Engineer: The target is a DUF2508 domain-containing protein from Clostridia, and its helices mix aromatic, aliphatic and charged side chains. How does a nanobody cover the greasy groups without stranding the charges?

The target sequence is MKLFQRGKGAEEDIYRRLSFDPDSNTLVEEIAQARQEIEDAYENFQNASDPDLIDCYIYRGNAAWKRYRFLLRQAKMI

The starting nanobody is EVQLVESGGRLVRTGGSLRLSCAASGFTSDFYLMGWFRQAPGKEREVVAAILVLIPVAWHADFVKGRFTISRDNAKNTVYLQMNSLKPEDTAVYYCAAARDPPNPLSPEDYDYWGQGTQVTVSS

The predicted pose of the binder on its target:
Amino acid sequence: MKLFQRGKGAEEDIYRRLSFDPDSNTLVEEIAQARQEIEDAYENFQNASDPDLIDCYIYRGNAAWKRYRFLLRQAKMI
Amino acid sequence: EVQLVESGGRLVRTGGSLRLSCAASGFTSDFYLMGWFRQAPGKEREVVAAILVLIPVAWHADFVKGRFTISRDNAKNTVYLQMNSLKPEDTAVYYCAAARDPPNPLSPEDYDYWGQGTQVTVSS
Repeated sequence: MKLFQRGKGAEEDIYRRLSFDPDSNTLVEEIAQARQEIEDAYENFQNASDPDLIDCYIYRGNAAWKRYRFLLRQAKMI
Repeated sequence: EVQLVESGGRLVRTGGSLRLSCAASGFTSDFYLMGWFRQAPGKEREVVAAILVLIPVAWHADFVKGRFTISRDNAKNTVYLQMNSLKPEDTAVYYCAAARDPPNPLSPEDYDYWGQGTQVTVSS
């Protein structure tokens, strides 16, 4: 299992703990996917100029963040 | 209680650089987003940049893109605004703000906590 850089926050702490549990691979993948969805939404938000499209990407980012935070809490319960 | 305290604002010359800091204290562990706003005399408060607290994803307004960079240090509960290539138009009071619930990052009314502001003045 790989180690993440120190100081990158709660996600790194969770990945460090999950590296000792081989059954956690799916959760790690879901956390990474949710983070990527937030990043993609913010990139699209940054580049959008149409007001409806800006709102669309803000909403998608907010939804992805809710899922990301839920997954982090699930990981802490393990 | 949550407090945001800005620092680093001062007088600088056109073309200069400045770094603002916003120290957050109190119960801050579930902040979603922190941002920098500015308000020039006679103008509305406007968003400059915003950053997610849990992951290093940032947004910058077009008028500062390539010149200003928001960043954070979660160990110190501090958000920074690195300001380069400063122009007289950047003269304003700069405010730090934070939200617990996902906001519209562009809307000041969606942010729950505000600092008192720090003055940046850019001379010709």

Analyst: That depends on which side chains meet. All structures and outcomes here are computed, with a prediction rather than an assay settling each comparison. Numbering is sequential along each chain, not by an antibody scheme.

Engineer: What does I55V do in CDR2?

Analyst: Predicted affinity holds about level, and the baseline stays. Ile55 rests against the target's Arg35, Ile38 and Tyr68. The shorter valine keeps Arg35 and trades the others for Glu39, while binder Pro105 picks up target Tyr42.

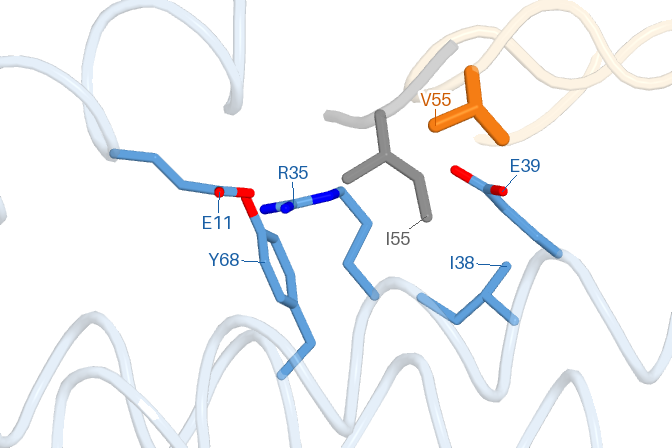
I55V is shown with the old side chain gray, the new one orange, and target Glu11, Arg35, Ile38, Glu39 and Tyr68 blue. Dashes in these pictures mark polar contacts in a single prediction; a bond that most other predictions lack is treated as absent in the text.

Engineer: And P105V, in CDR3?

Analyst: Computed binding goes down. Pro105 lies against the target's Phe45 and Ile58, and the variant cannot be placed reliably. Valine is also nonpolar, so proline's shape or backbone restraint probably matters.

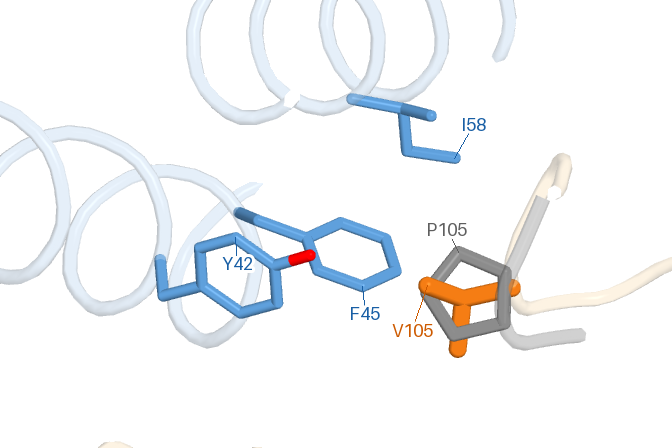
P105V is shown with target Tyr42, Phe45 and Ile58.

Engineer: What about Y32F/I55H?

Analyst: It scores below the baseline, with no dependable pose. Tyr32 in CDR1 hydrogen-bonds to target Asn62 and leans on Trp65. Phenylalanine lacks its hydroxyl, while histidine brings polarity to Ile55's patch. Either mutation could be responsible.

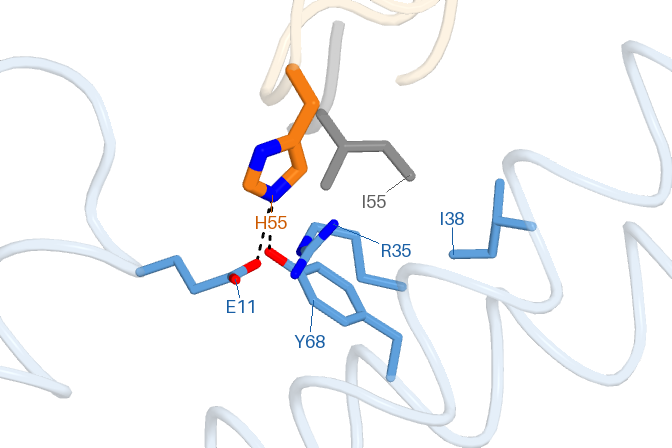
I55H appears beside target Glu11, Arg35, Ile38 and Tyr68.

Engineer: How does P105L fare?

Analyst: Predicted affinity falls, and the binder's placement is uncertain. Leucine offers the target's Phe45 and Ile58 more hydrocarbon, but that apparently cannot replace the compact ring.

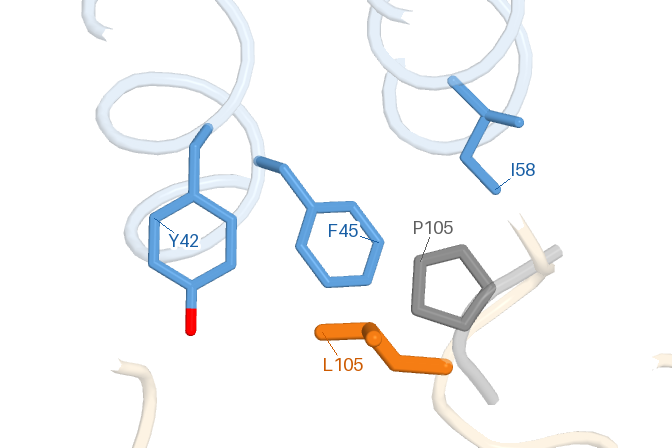
P105L is drawn with target Tyr42, Phe45 and Ile58.

Engineer: And L54I, in CDR2?

Analyst: Computed binding is essentially unchanged, so leucine stays. It grazes the target's Lys8, Trp65 and Tyr68. Isoleucine sits more firmly against those aromatics, without evident benefit.

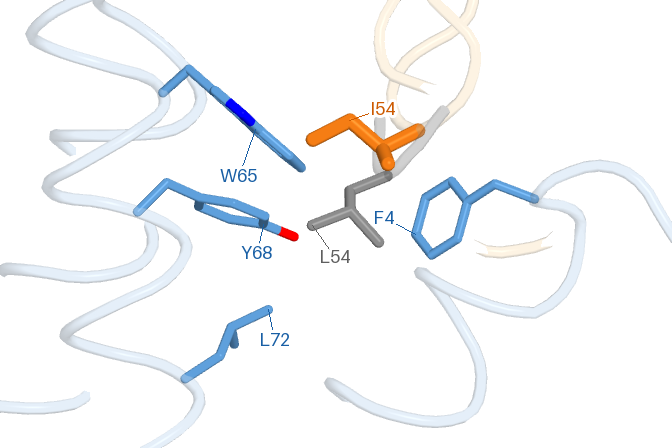
L54I appears with target Phe4, Trp65, Tyr68 and Leu72.

Engineer: What happens when R100D reverses a CDR3 charge?

Analyst: Predicted affinity rises, making this the baseline. Arg100 skims target Trp65, whereas Asp100 skims target Arg69, whose positive charge plausibly favors an acidic neighbor. Binder Phe31 now meets the target's Trp65 and Arg69, and binder Leu52 gains packing against Trp65 as binder Tyr32 loses it.

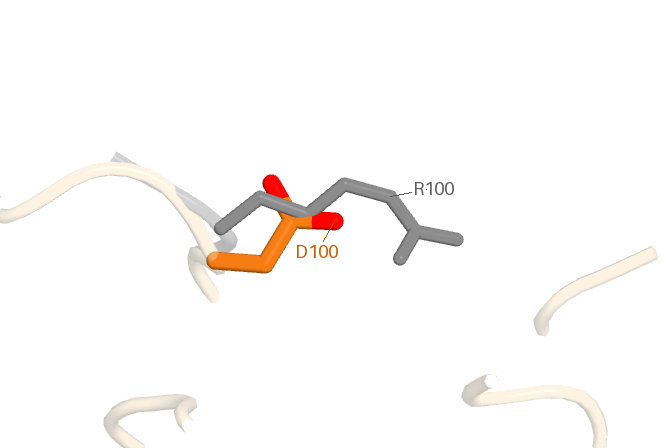
R100D is shown with no target residue close enough to draw.

Engineer: And D101Q next door?

Analyst: Computed binding goes down sharply, leaving no reliable pose. Asp101 forms a salt bridge with target Lys66, and neutral glutamine cannot supply that charge, which is the likely cost.

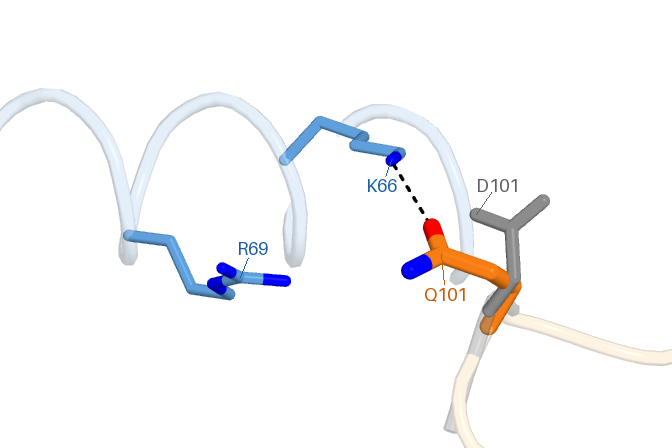
D101Q is drawn beside target Lys66 and Arg69.

Engineer: What does P103N do in the same loop?

Analyst: The modelled interface improves, and Asn103 is carried forward. Pro103 makes a backbone hydrogen bond to target Asn62, while asparagine only brushes the target's Ile58 and Asn62. These contacts don't explain the gain.

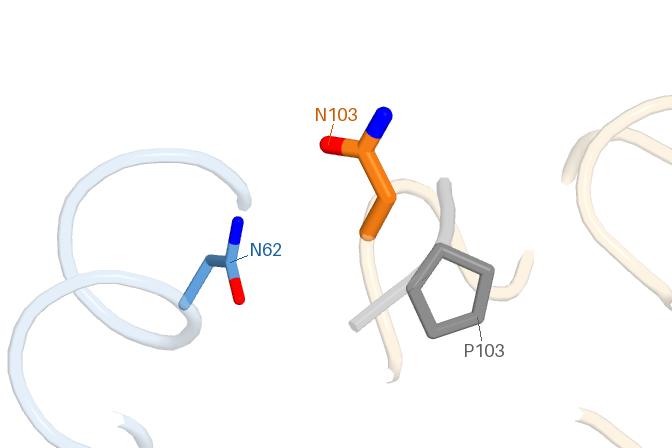
P103N appears next to target Asn62.

Engineer: How about F31D/L52V, spanning CDR1 and CDR2?

Analyst: It scores above the baseline and replaces it. Phe31 lies against the target's Trp65, Arg69 and Leu72. Asp31 hydrogen-bonds to Trp65 and adds a salt bridge to its packing against Arg69, so a carboxylate seems well matched here. Val52 keeps leucine's contacts with target Tyr42 and Trp65. Elsewhere in the binder, Leu33 gains Trp65 as Ile55 loses it, and Asp100 makes a backbone hydrogen bond to Arg69. This variant cannot divide the credit between its mutations.

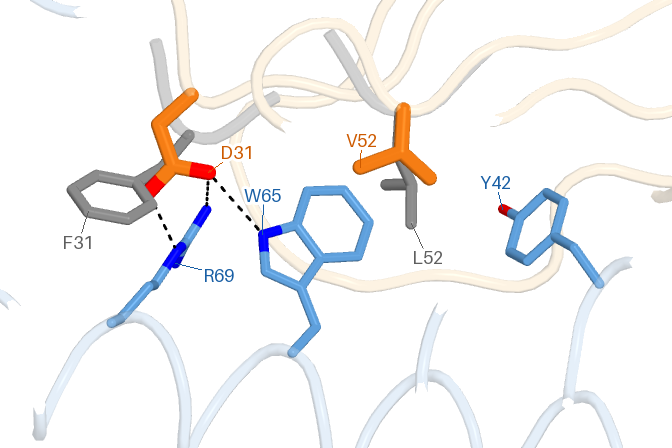
F31D/L52V is shown with target Tyr42, Trp65 and Arg69, the old binder laid onto the new pose.

Engineer: What does I55V do on this baseline?

Analyst: Predicted affinity hardly moves, and isoleucine stays. Ile55 now contacts the target's Arg35, Ile38, Glu39 and Tyr68, with a backbone hydrogen bond to Arg35. Valine retains only Ile38 and Glu39, which appears sufficient.

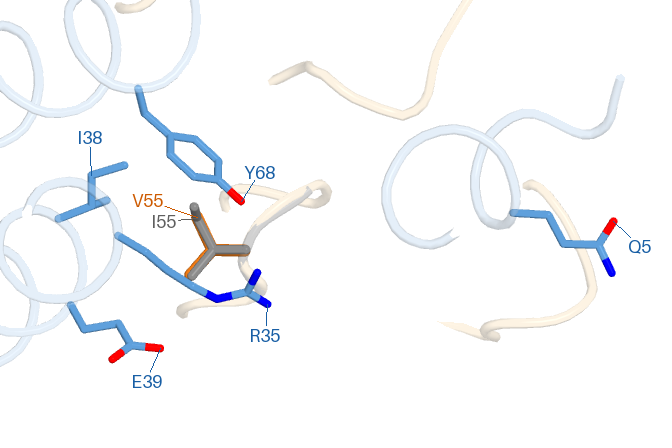
I55V is drawn among target Gln5, Arg35, Ile38, Glu39 and Tyr68.

Engineer: And I55R?

Analyst: The modelled interface deteriorates severely, and no trustworthy pose emerges. A long, positive side chain probably fits poorly where isoleucine nestles, especially beside the target's own Arg35.

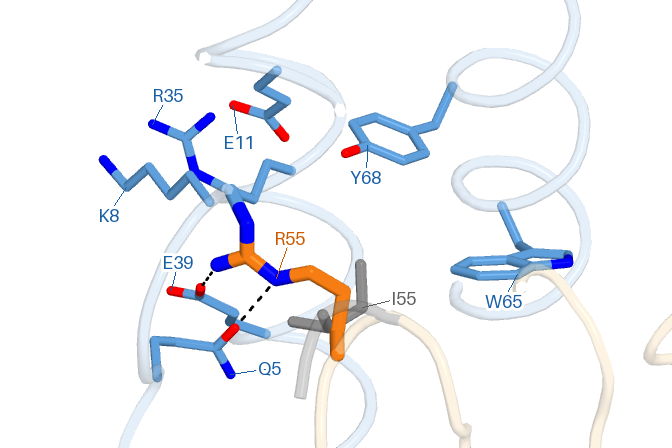
I55R appears with target residues including Arg35, Glu39, Trp65 and Tyr68.

Engineer: What about P102A, in CDR3?

Analyst: Predicted affinity falls steeply. Pro102 fits against the target's Asn62, Trp65 and Lys66, while the alanine variant has no settled placement. Losing the ring may both remove packing and loosen the loop.

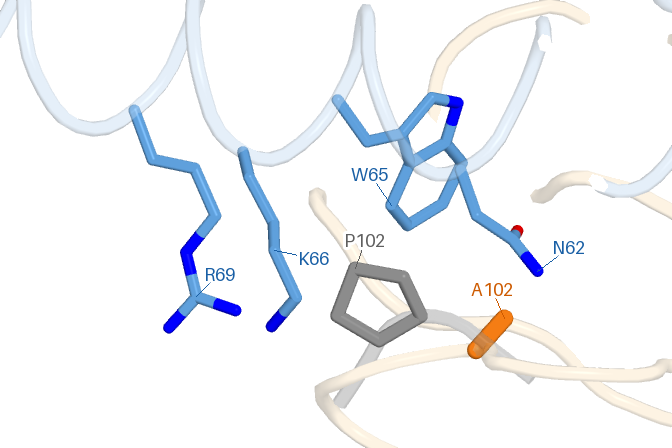
P102A is shown with target Asn62, Trp65, Lys66 and Arg69.

Engineer: And P105Q?

Analyst: It scores far below the baseline, without a credible pose. Pro105 covers the target's Tyr42, Phe45 and Ile58. Since valine and leucine also lose ground, the missing ring is a likelier common cause than glutamine's polarity.

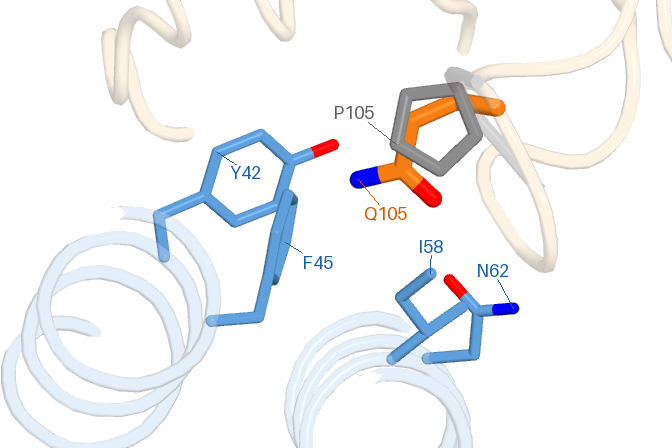
The P105Q variant is laid onto the earlier design's pose, with target Tyr42, Phe45, Ile58 and Asn62.

Engineer: How does V52E/P56A fare in CDR2?

Analyst: Computed binding goes down heavily, and the pose is unresolved. Val52 sits against target Tyr42 and Trp65, while Pro56 just reaches target Arg35 and Glu39. Burying a charge among aromatics could be costly, as could relaxing the loop, but the effects aren't separated.

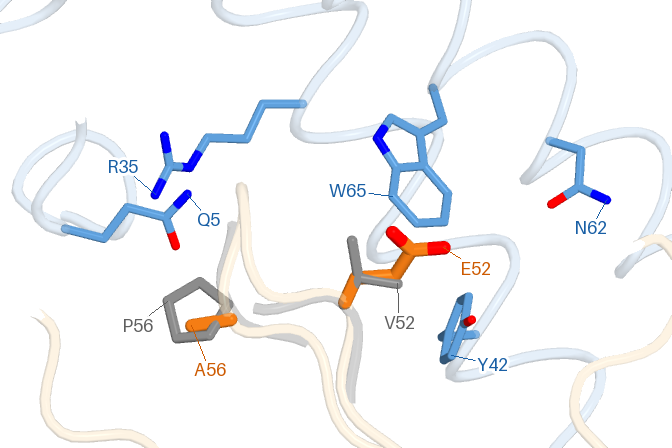
The V52E/P56A variant is laid onto the earlier design's pose, with target Gln5, Arg35, Tyr42, Asn62 and Trp65.

Engineer: What about I55T?

Analyst: Predicted affinity falls a long way. Threonine keeps the backbone hydrogen bond to target Arg35 but packs only against target Ile38. Valine is similar in size and tolerated, which suggests that the hydroxyl is the problem.

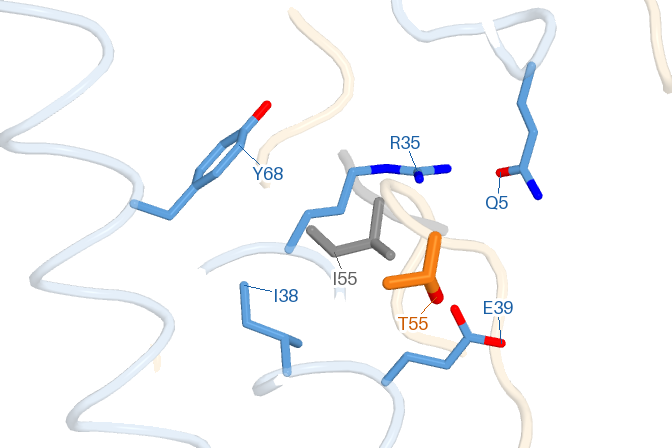
I55T appears among target Gln5, Arg35, Ile38, Glu39 and Tyr68.

Engineer: And D30S, in CDR1?

Analyst: The modelled interface deteriorates markedly. Asp30 lightly touches the target's Arg6 and Gly7. Serine has no lasting contact, and binder Asp31 loses its hydrogen bond to target Trp65. Attraction to Arg6 may help position the loop.

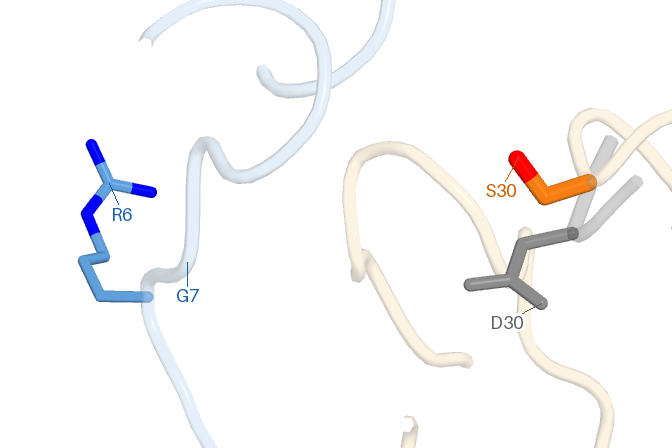
D30S is drawn near target Arg6 and Gly7.

Engineer: What does Y32L do?

Analyst: It scores far below the baseline. Tyrosine and leucine both merely graze target Trp65. The variant even gains hydrogen bonds involving backbone, from binder Asp31 to target Arg69 and binder Lys65 to target Gln46, so the contacts leave the loss unexplained.

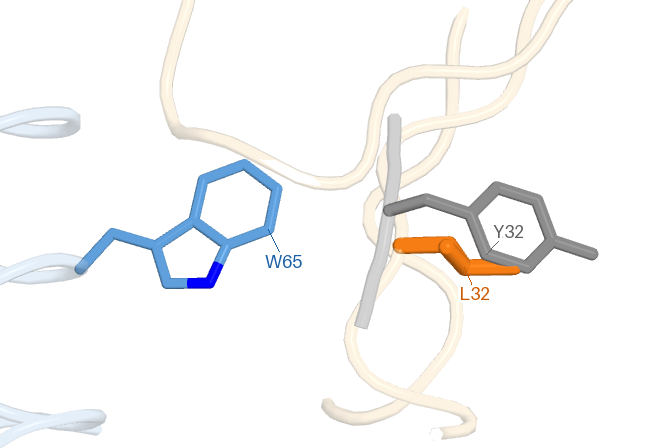
Y32L is shown beside target Trp65.

Engineer: And V52L/I55V together?

Analyst: Computed binding goes down. Leu52 keeps target Tyr42 but loses Trp65, and Val55 meets the target's Arg35, Ile38 and Trp65. Around that tryptophan, the binder's Asp31 swaps its hydrogen bond for packing, and its Leu54 gains contact as Leu33 loses it. Because I55V alone is neutral, the bulkier Leu52 is the likelier cause, at least in this pairing.

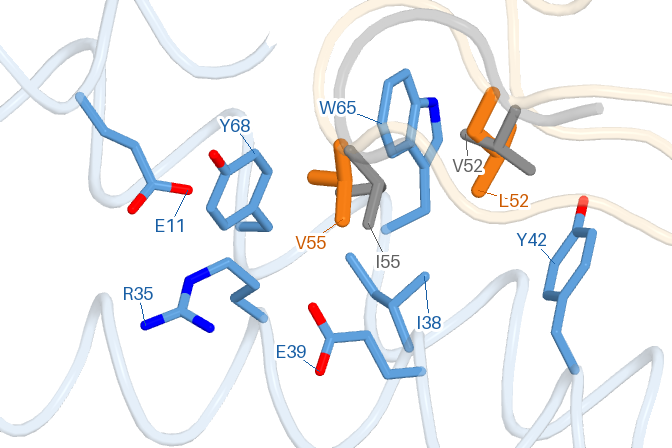
V52L/I55V appears with target residues including Arg35, Ile38, Tyr42 and Trp65.

Engineer: What about A58I, in CDR2?

Analyst: Predicted affinity falls sharply, with no convincing pose. Ala58 sits at the fringe of the target's Tyr42 and Gln46, where there may be no room for a branched side chain.

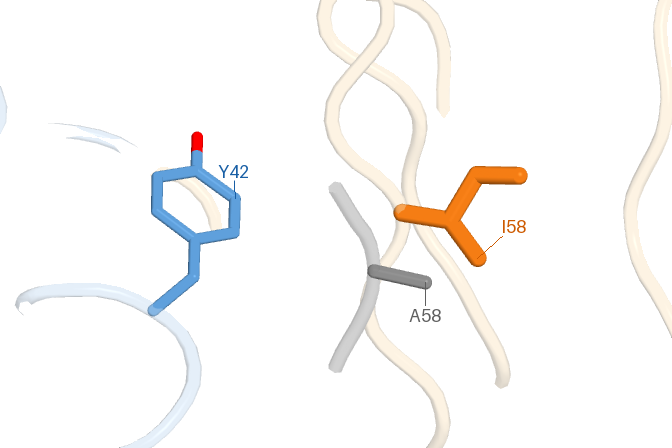
A58I is drawn with target Tyr42.

Engineer: Which design comes out best overall?

Analyst: The one carrying F31D/L52V/R100D/P103N. Its predicted affinity is far above the start's, and its modelled interface is moderately confident.

Its sequence is EVQLVESGGRLVRTGGSLRLSCAASGFTSDDYLMGWFRQAPGKEREVVAAIVVLIPVAWHADFVKGRFTISRDNAKNTVYLQMNSLKPEDTAVYYCAAADDPNNPLSPEDYDYWGQGTQVTVSS

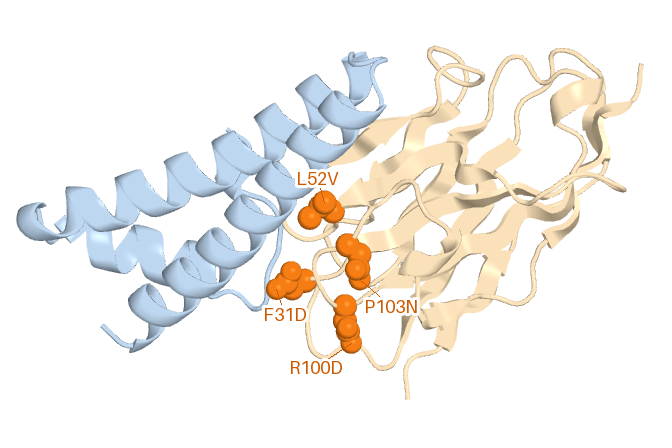
The whole final complex shows the target pale blue, the binder pale orange, and side chains that differ from the start as orange spheres.

Engineer: So what does this target want from a binder?

Analyst: The predictions favor acidic residues facing its basic ones: binder Asp31, Asp100 and Asp101 around target Lys66 and Arg69, and binder Asp30 near target Arg6. They favor proline at binder positions 102 and 105, against target Trp65 and the Tyr42, Phe45 and Ile58 patch respectively.

In CDR2 they favor compact nonpolar side chains, probably valine at 52 and either isoleucine or valine at 55. The binder's Val57, Trp59 and Leu106 add packing around target Tyr42 and Phe45, though no variant tests them.

They argue against neutralizing binder Asp30 or Asp101, replacing Pro102 or Pro105, putting polarity at 55 or bulk at 58, and exchanging Tyr32 for leucine. Even a light contact does not mean that a position is free to change.